Designing a minibinder against a DUF3630 family protein

The binder covers a surface of a DUF3630 family protein from Pseudomonadota made mostly of strands and loops, where aromatic and aliphatic side chains lie among polar groups and exposed backbone.

Target sequence: MNQEVPALTKSIDESGRVLYHYWADQTWDGFDSLVKYLEKHWDGVPIEEVDEVYSRRWVLRFNAISIAICHDGLKGTYFVRDDGKSDQTLLESIEADLLRRLP

Starting design, a helical minibinder of 92 residues: SFDDLQAELEALLKQLMDNPNSPLRDARLARVEEILALVVEWWIAFAEKNYPGDIGLQQALVNKKRKKYQSFFKDLKKLKTKAEIKKLLRSN

Co-folded model of the target and the binder:
């Protein structure tokens, strides 16, 4: 029997960035919910908002940190630090809080 | 590459949405189906690379994507209007 996919997993992309895959809700509307959560609970401020036919990419600023939230119908939704820096402290804190909130 | 397949799929879906009655509709749908199959192969490789040794997670991820794409394509090929196709794309 196959196991369920966890609500969040991590991967490393080709450039070495840590991607946080938000499997809990991989829909277009699930992207909106994730962005609203980041705005409300983490004080993220949208600084870029790009929507295409089958994909979305928003960048939220958290003080000096930028996080890209990306969605497409193939990969689903993930977020990644988008300012050339590698410290994961904020993103790990967000991951921990999301895991507490999700079933 | 995945990025190339994703870009091609986005363009095909836009073409299907903008001209659902095109004489190219069936060819576009066939290519969409082919891209989805290639992307499943990409997920197999992705899961082996990122979750080595966790066969249960690898299988769960790939099966979830396979089922999602099968359902998506089944729904897509039924739709004949821009509004219907746009709604499907936004539900994913």
């Amino acid at each position: 029997m196959n196991q369920e996919v966890p609500a969040l997993t991590k991967s490393i992309d080709e450039s070495g960035r840590v991607l946080y895959h938000y499997w809990a809700d991989q829909t277009w509307d699930g992207f909106d919910s994730l962005v609203k959560y980041l705005e409300k609970h983490w004080d993220g401020v949208p600084i870029e908002e790009v929507d295409e036919v089958y994909s979305r990419r928003w960048v939220l600023r958290f003080n000096a940190i930028s996080i890209a939230i990306c969605h497409d119908g193939l990969k689903g939704t993930y977020f990644v630090r988008d300012d050339g820096k590698s410290d994961q402290t904020l993103l790990e804190s967000i991951e921990a809080d999301l895991l507490r909130r999700l079933p | 590459s995945f990025d190339d397949l994703q870009a091609e799929l986005e363009a095909l879906l836009k073409q299907l949405m903008d001209n659902p009655n095109s004489p190219l509709r069936d060819a576009r749908l066939a290519r969409v189906e082919e891209i989805l199959a290639l992307v499943v192969e990409w997920w197999i490789a992705f899961a082996e690379k990122n979750y080595p040794g966790d066969i249960g997670l690898q299988q769960a991820l790939v099966n979830k994507k396979r089922k999602k794409y099968q359902s998506f394509f089944k729904d897509l090929k039924k739709l004949k209007t821009k509004a219907e196709i746009k709604k499907l794309l936004r539900s994913n």

All structures and outcomes here are computed predictions, and none has been tested by experiment. Each variant mutates the binder and is compared with the baseline, the best design up to that point.

1. What does Lys68→Arg do in helix 3, where the lysine hydrogen-bonds to the backbone of target Gly73? The mutation is predicted to be neutral, so the baseline stays. Arginine instead lies against target Gln26 and bonds to its backbone, while binder Trp42 loses contact with target Lys75. One backbone partner seems to be traded for another of similar value.

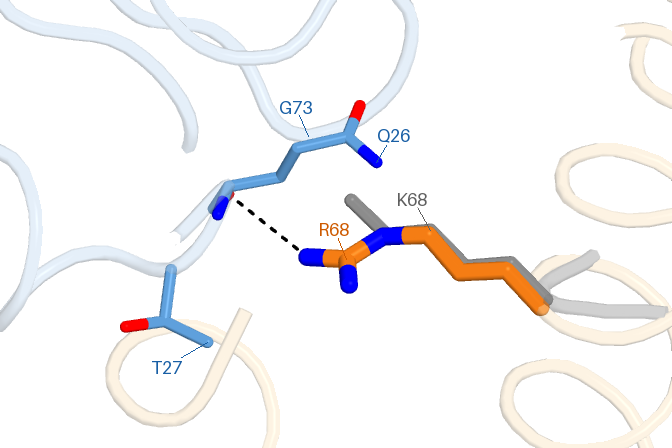
Lys68→Arg, with the old side chain in gray, the new one in orange, and target Gln26, Thr27 and Gly73 in blue. The close-ups each come from a single predicted structure, whose polar contacts are dashed; the text goes by what most predictions agree on, which may be fewer bonds.

2. How does Tyr51→Ile fare in the loop after helix 2? The tyrosine rests against target Thr9 and hydrogen-bonds both to it and to the backbone of target Lys10. Predicted binding is weaker, and tyrosine is retained. Isoleucine makes no lasting contact with the target, probably because its short, branched side chain has neither the reach nor the hydroxyl of tyrosine.

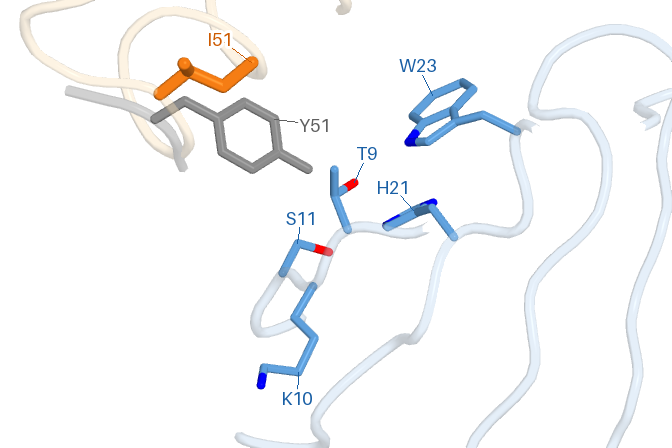
Tyr51→Ile, shown with target Thr9, Lys10 and Ser11.

3. What about Tyr51→Trp, at the same contact with target Thr9 and Lys10? This variant ranks level with the baseline and is not adopted. Tryptophan still touches Thr9 but makes none of the tyrosine's hydrogen bonds. Its broad ring may supply enough contact area to offset them.

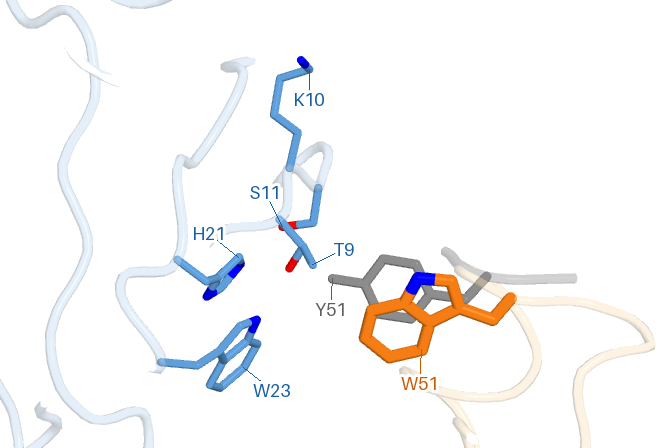
Tyr51→Trp, shown with target Thr9, Lys10 and Ser11.

4. What follows from Lys65→Leu in helix 3, where the lysine hydrogen-bonds to target Gln26 and the backbone of target Leu74 and Lys75? Predicted binding is about the same, and lysine stays. Leucine sits against target Trp23, and binder Lys64 gains contact with target Val5. Nonpolar packing plausibly makes up for the missing hydrogen bonds.

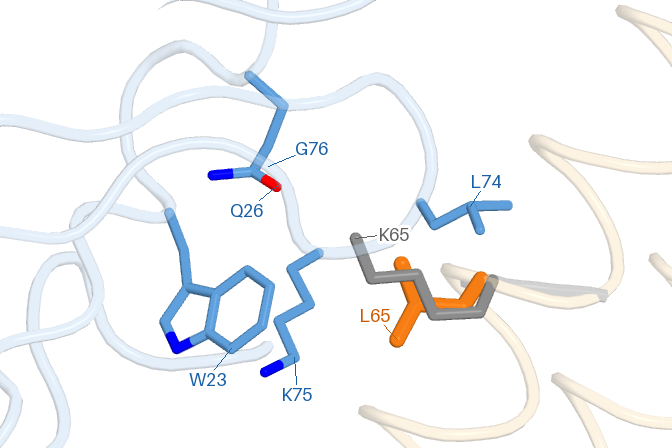
Lys65→Leu, with target Trp23, Gln26, Leu74 and Lys75.

5. Does Leu61→Ile matter in helix 3, where the leucine touches target Trp23? It is predicted to strengthen binding, and the variant becomes the baseline. Isoleucine keeps that contact and adds target Val5, while binder Lys64 now meets Trp23 too. The two side chains are equal in size, so branching nearer the backbone probably gives a better fit to this hydrophobic patch.

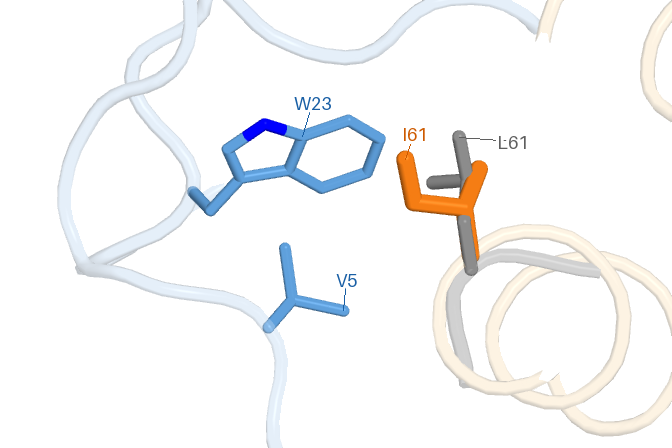
Leu61→Ile, with target Val5 and Trp23.

6. What is the effect of Asp54→His, at a loop position that only grazes target Gln3? The ranking hardly moves, and the baseline stands. Histidine finds no consistent partner on the target, which suggests that this position is too peripheral for the loss of charge to matter.

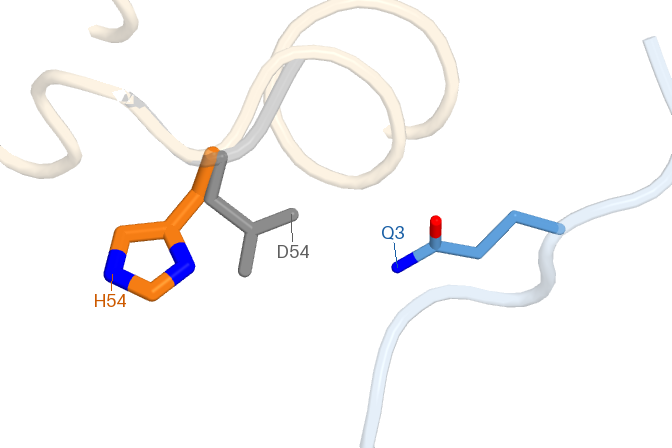
Asp54→His, with target Gln3.

7. How does the interface respond to Phe72→Leu in helix 3, where the ring lies against target Tyr54? The mutation is predicted to be neutral and is not carried forward. Leucine contacts the same tyrosine, so a sizeable hydrophobic side chain appears to suffice, whether aromatic or not.

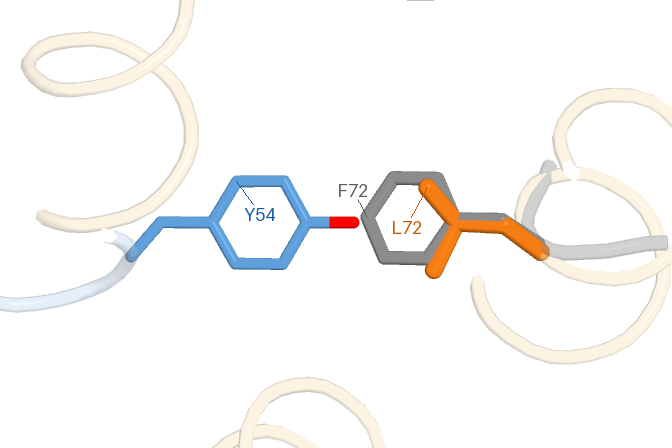
Phe72→Leu, with target Tyr54.

8. What happens with Tyr51→Phe? In the current baseline, this loop tyrosine touches target Thr9 and Lys10, hydrogen-bonding to the former and to the backbone of the latter. The variant ranks lower and is set aside. Phenylalanine keeps only the packing against Thr9. Together with the isoleucine and tryptophan results, this suggests that the position needs either the hydroxyl's bonds or a larger ring to compensate for them.

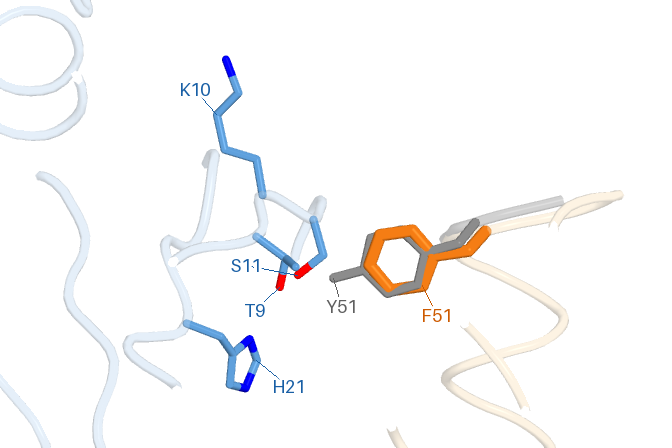
Tyr51→Phe, with target Thr9, Lys10, Ser11 and His21.

9. What comes of Val39→Ala in helix 2, where the valine contacts target Leu74? The modelled interface improves, and Ala39 joins Ile61 in the baseline. Alanine still touches Leu74. Binder Asp3 gains a salt bridge to target Lys75, binder Trp43 bonds to the Leu74 backbone, and binder Lys64 reaches target Val5, although binder Gln6, Trp42 and Leu57 lose contacts. The smaller side chain may let the target loop settle more favorably against the helices.

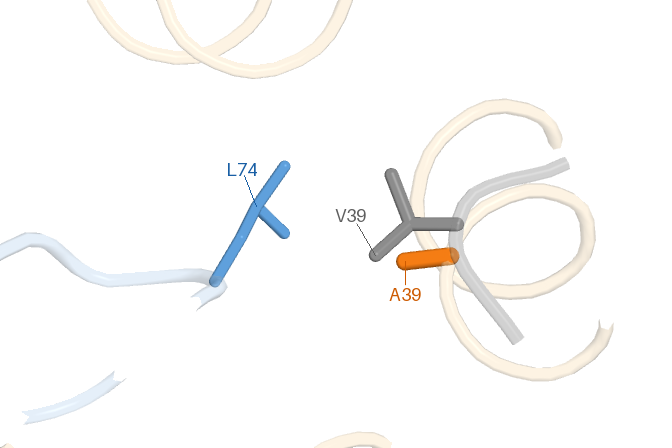
Val39→Ala, with target Leu74.

10. How does Leu57→Gln fare in helix 3, where the leucine lies against target Pro6 and Thr9? It is predicted to weaken binding and is dropped. Glutamine merely brushes target Glu4, Val5 and Pro6. Binder Ala60 gains contact with Glu4, but binder Asn50 loses target Ser11 and Ile12, and binder Tyr51 loses its bond to Thr9. Leucine's nonpolar packing may hold these neighbors against the target strand.

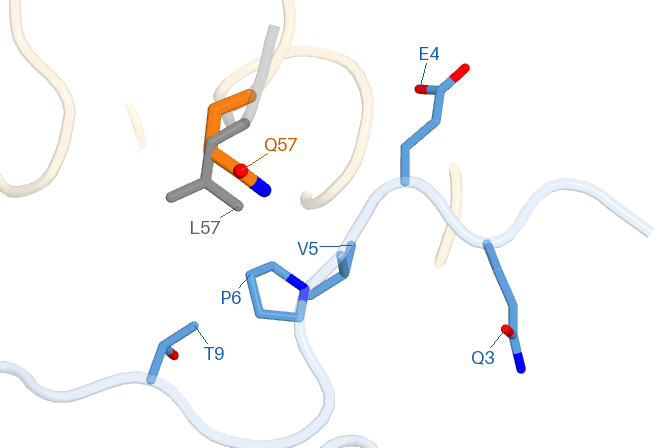
Leu57→Gln, with target Glu4, Val5, Pro6 and Thr9.

11. Does Ser91→Lys change anything in helix 4, where the serine has only a glancing contact with target Thr27? Predicted binding is essentially unchanged, so serine remains. Lysine makes the same marginal contact, and its added charge apparently finds no partner.

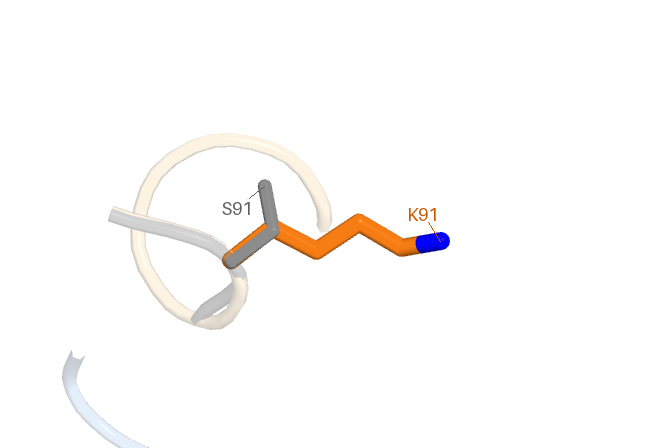
Ser91→Lys, with no target residue near enough to be drawn.

12. What does Asn50→Trp do at the end of helix 2, where the asparagine touches target Ser11 and hydrogen-bonds to the backbone of target Ile12? The variant ranks alongside the baseline and is not kept. Tryptophan lies against both residues without the bond. Elsewhere, binder Gln6 and Leu57 gain contacts while binder Lys64 loses target Val5. The added surface may roughly balance these losses.

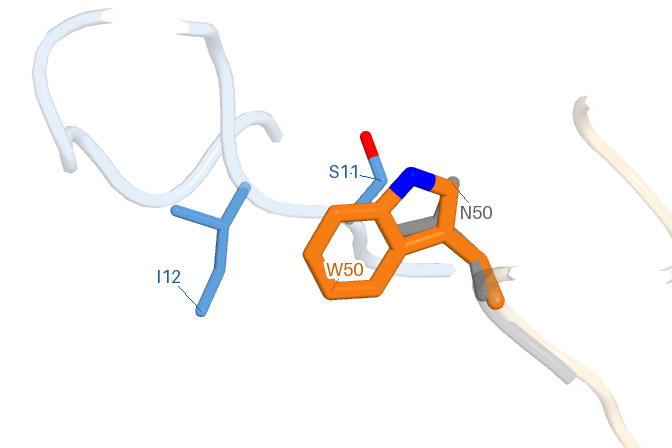
Asn50→Trp, with target Ser11 and Ile12.

13. How does Lys65→Arg compare? This helix 3 lysine now touches target Trp23 and hydrogen-bonds to target Gln26 and the backbone of target Leu74 and Lys75. The mutation is predicted to be neutral, leaving the baseline as it is. Arginine has the same partners except that target Gly73 replaces Lys75, and binder Gln6 regains Leu74. Since leucine is also tolerated, a positive charge seems dispensable here.

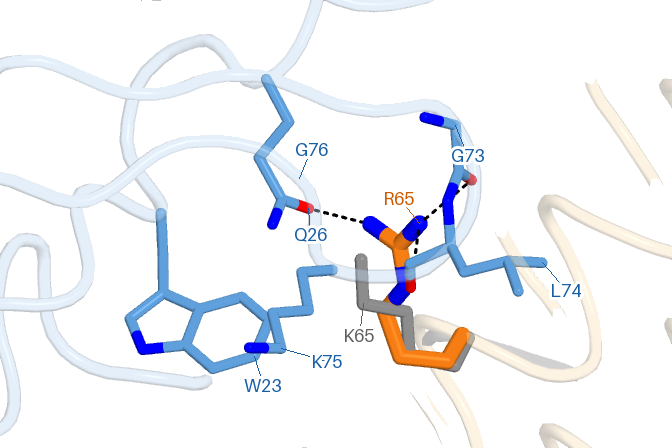
Lys65→Arg, with target Trp23, Gln26, Gly73, Leu74 and Lys75.

14. What results from Phe2→Ile in helix 1, where the ring rests on target Leu74 and Lys75? Predicted binding is stronger, and Ile2 enters the baseline. Isoleucine keeps both contacts, while binder Gln6 now touches Leu74 and bonds to the backbone of target Gly73. Binder Glu10 escapes the like charge of target Glu52 but loses target Val53, and binder Asp3 nears the like charge of target Asp72. The smaller side chain may let helix 1 seat better, though these mixed changes point to no single cause.

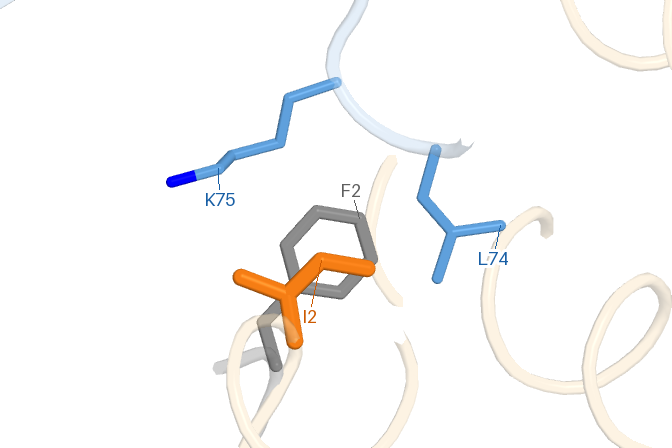
Phe2→Ile, with target Leu74 and Lys75.

15. What happens with Leu57→Pro in helix 3, where the leucine now contacts target Pro6? The modelled interface deteriorates, so leucine stays. The new proline only skims target Gln3. As with glutamine, binder Asn50 loses target Ser11 and Ile12, and binder Tyr51 loses its bond to target Thr9. The shared pattern suggests that lost leucine packing is the cause, though proline may also disturb the helix.

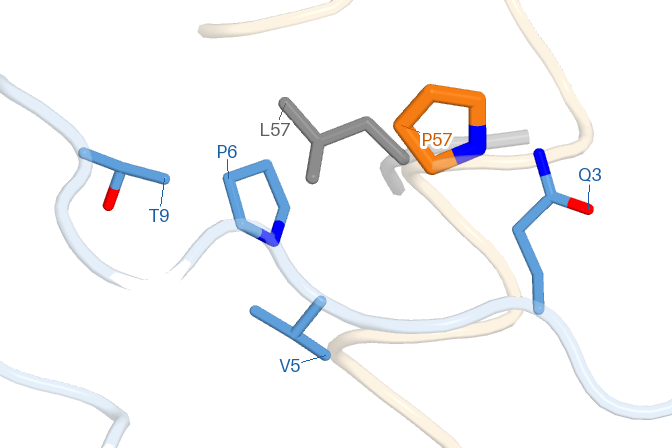
Leu57→Pro, with target Gln3, Val5, Pro6 and Thr9.

16. Does Arg90→Lys matter in helix 4, where the arginine lies against target Trp28 and its backbone bonds to that of target Asp29? The ranking is much the same, and arginine is retained. Lysine preserves both interactions, while binder Glu10 again approaches target Glu52. Either long side chain can probably cover the tryptophan, and the backbone bond requires neither in particular.

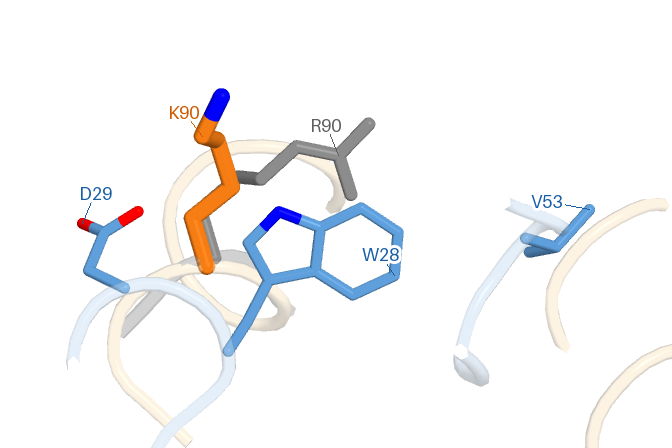
Arg90→Lys, with target Trp28, Asp29 and Val53.

17. What is the effect of Ala60→Ser in helix 3, where the alanine touches target Gln3? Predicted binding holds steady, and the baseline does not change. Serine hydrogen-bonds to the Gln3 backbone in place of the packing contact. The bond may gain little because both partners must give up bonds to water.

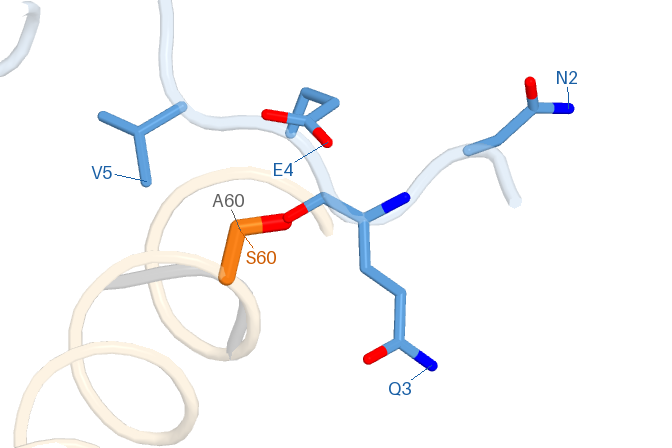
Ala60→Ser, with target Asn2, Gln3, Glu4 and Val5.

18. How does Tyr69→Phe fare in helix 3, where the tyrosine touches target Leu74 and hydrogen-bonds to its backbone? It is predicted to be neutral and is not adopted. Phenylalanine keeps the packing without the bond, and binder Leu57 gains contact with target Thr9. In contrast to position 51, the ring alone appears sufficient.

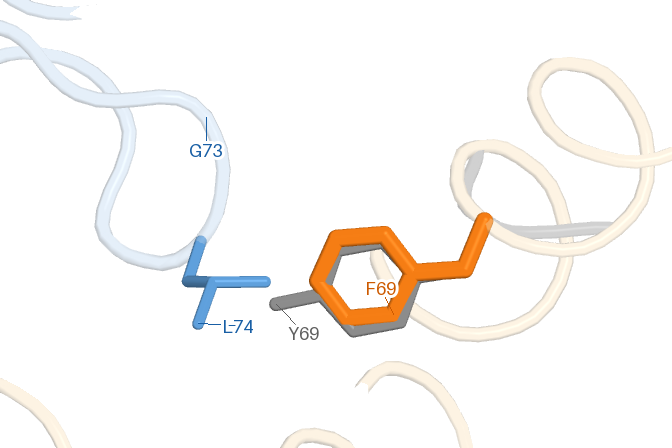
Tyr69→Phe, with target Gly73 and Leu74.

19. What follows from Trp43→Phe in helix 2, where the tryptophan contacts target Trp23 and Lys75 and bonds to the backbone of target Leu74? The variant ranks about equal, and tryptophan stays. Phenylalanine keeps only the Lys75 contact, but binder Lys65 gains a bond to the Lys75 backbone and binder Leu57 reaches target Thr9. These adjustments may offset the losses.

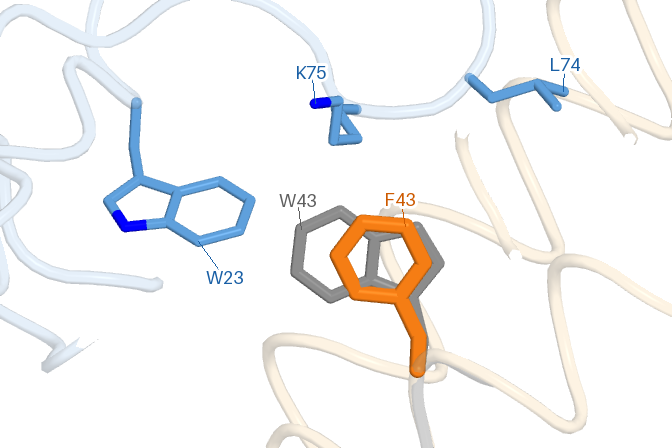
Trp43→Phe, with target Trp23, Leu74 and Lys75.

The best design carries Phe2→Ile/Val39→Ala/Leu61→Ile. It ranks far higher than the starting design, and its interface is predicted with confidence.

Final sequence: SIDDLQAELEALLKQLMDNPNSPLRDARLARVEEILALAVEWWIAFAEKNYPGDIGLQQAIVNKKRKKYQSFFKDLKKLKTKAEIKKLLRSN

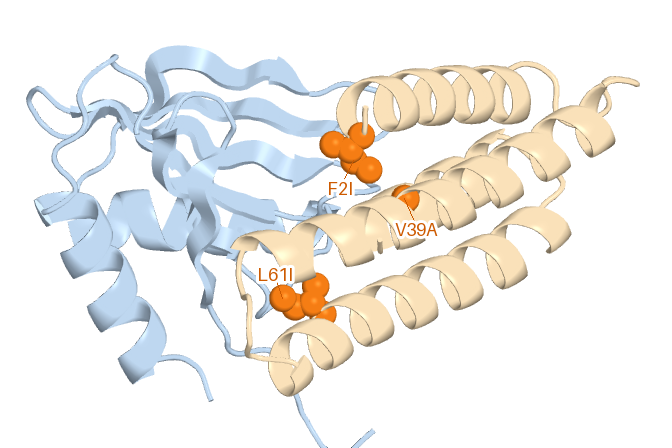
The final complex, with the target in pale blue, the binder in pale orange, and side chains that differ from the start as orange spheres.

The predictions favor a binder that fits compact hydrophobic side chains to this target: isoleucine at 2 and alanine at 39 against target Leu74, and isoleucine at 61 against target Val5 and Trp23. Binder Gln6, Trp43, Lys65 and Tyr69 hydrogen-bond to the Leu74 backbone, and binder Asp3 pairs with target Lys75, although single replacements at 43, 65 or 69 can give up the backbone bond at no clear predicted cost. Binder Leu9, Leu13, Phe72 and Leu89 surround target Tyr54. Of these, only position 72 is varied, and leucine serves about as well there.

Near target Pro6, Thr9 and Lys10, the predictions favor leucine at binder position 57 and tyrosine at 51, with tryptophan a comparable choice for the latter. The substitutions to avoid are glutamine or proline at 57 and isoleucine or phenylalanine at 51. Changing charge at peripheral positions 54 and 91, or adding a hydrogen bond at 60, brings no predicted gain.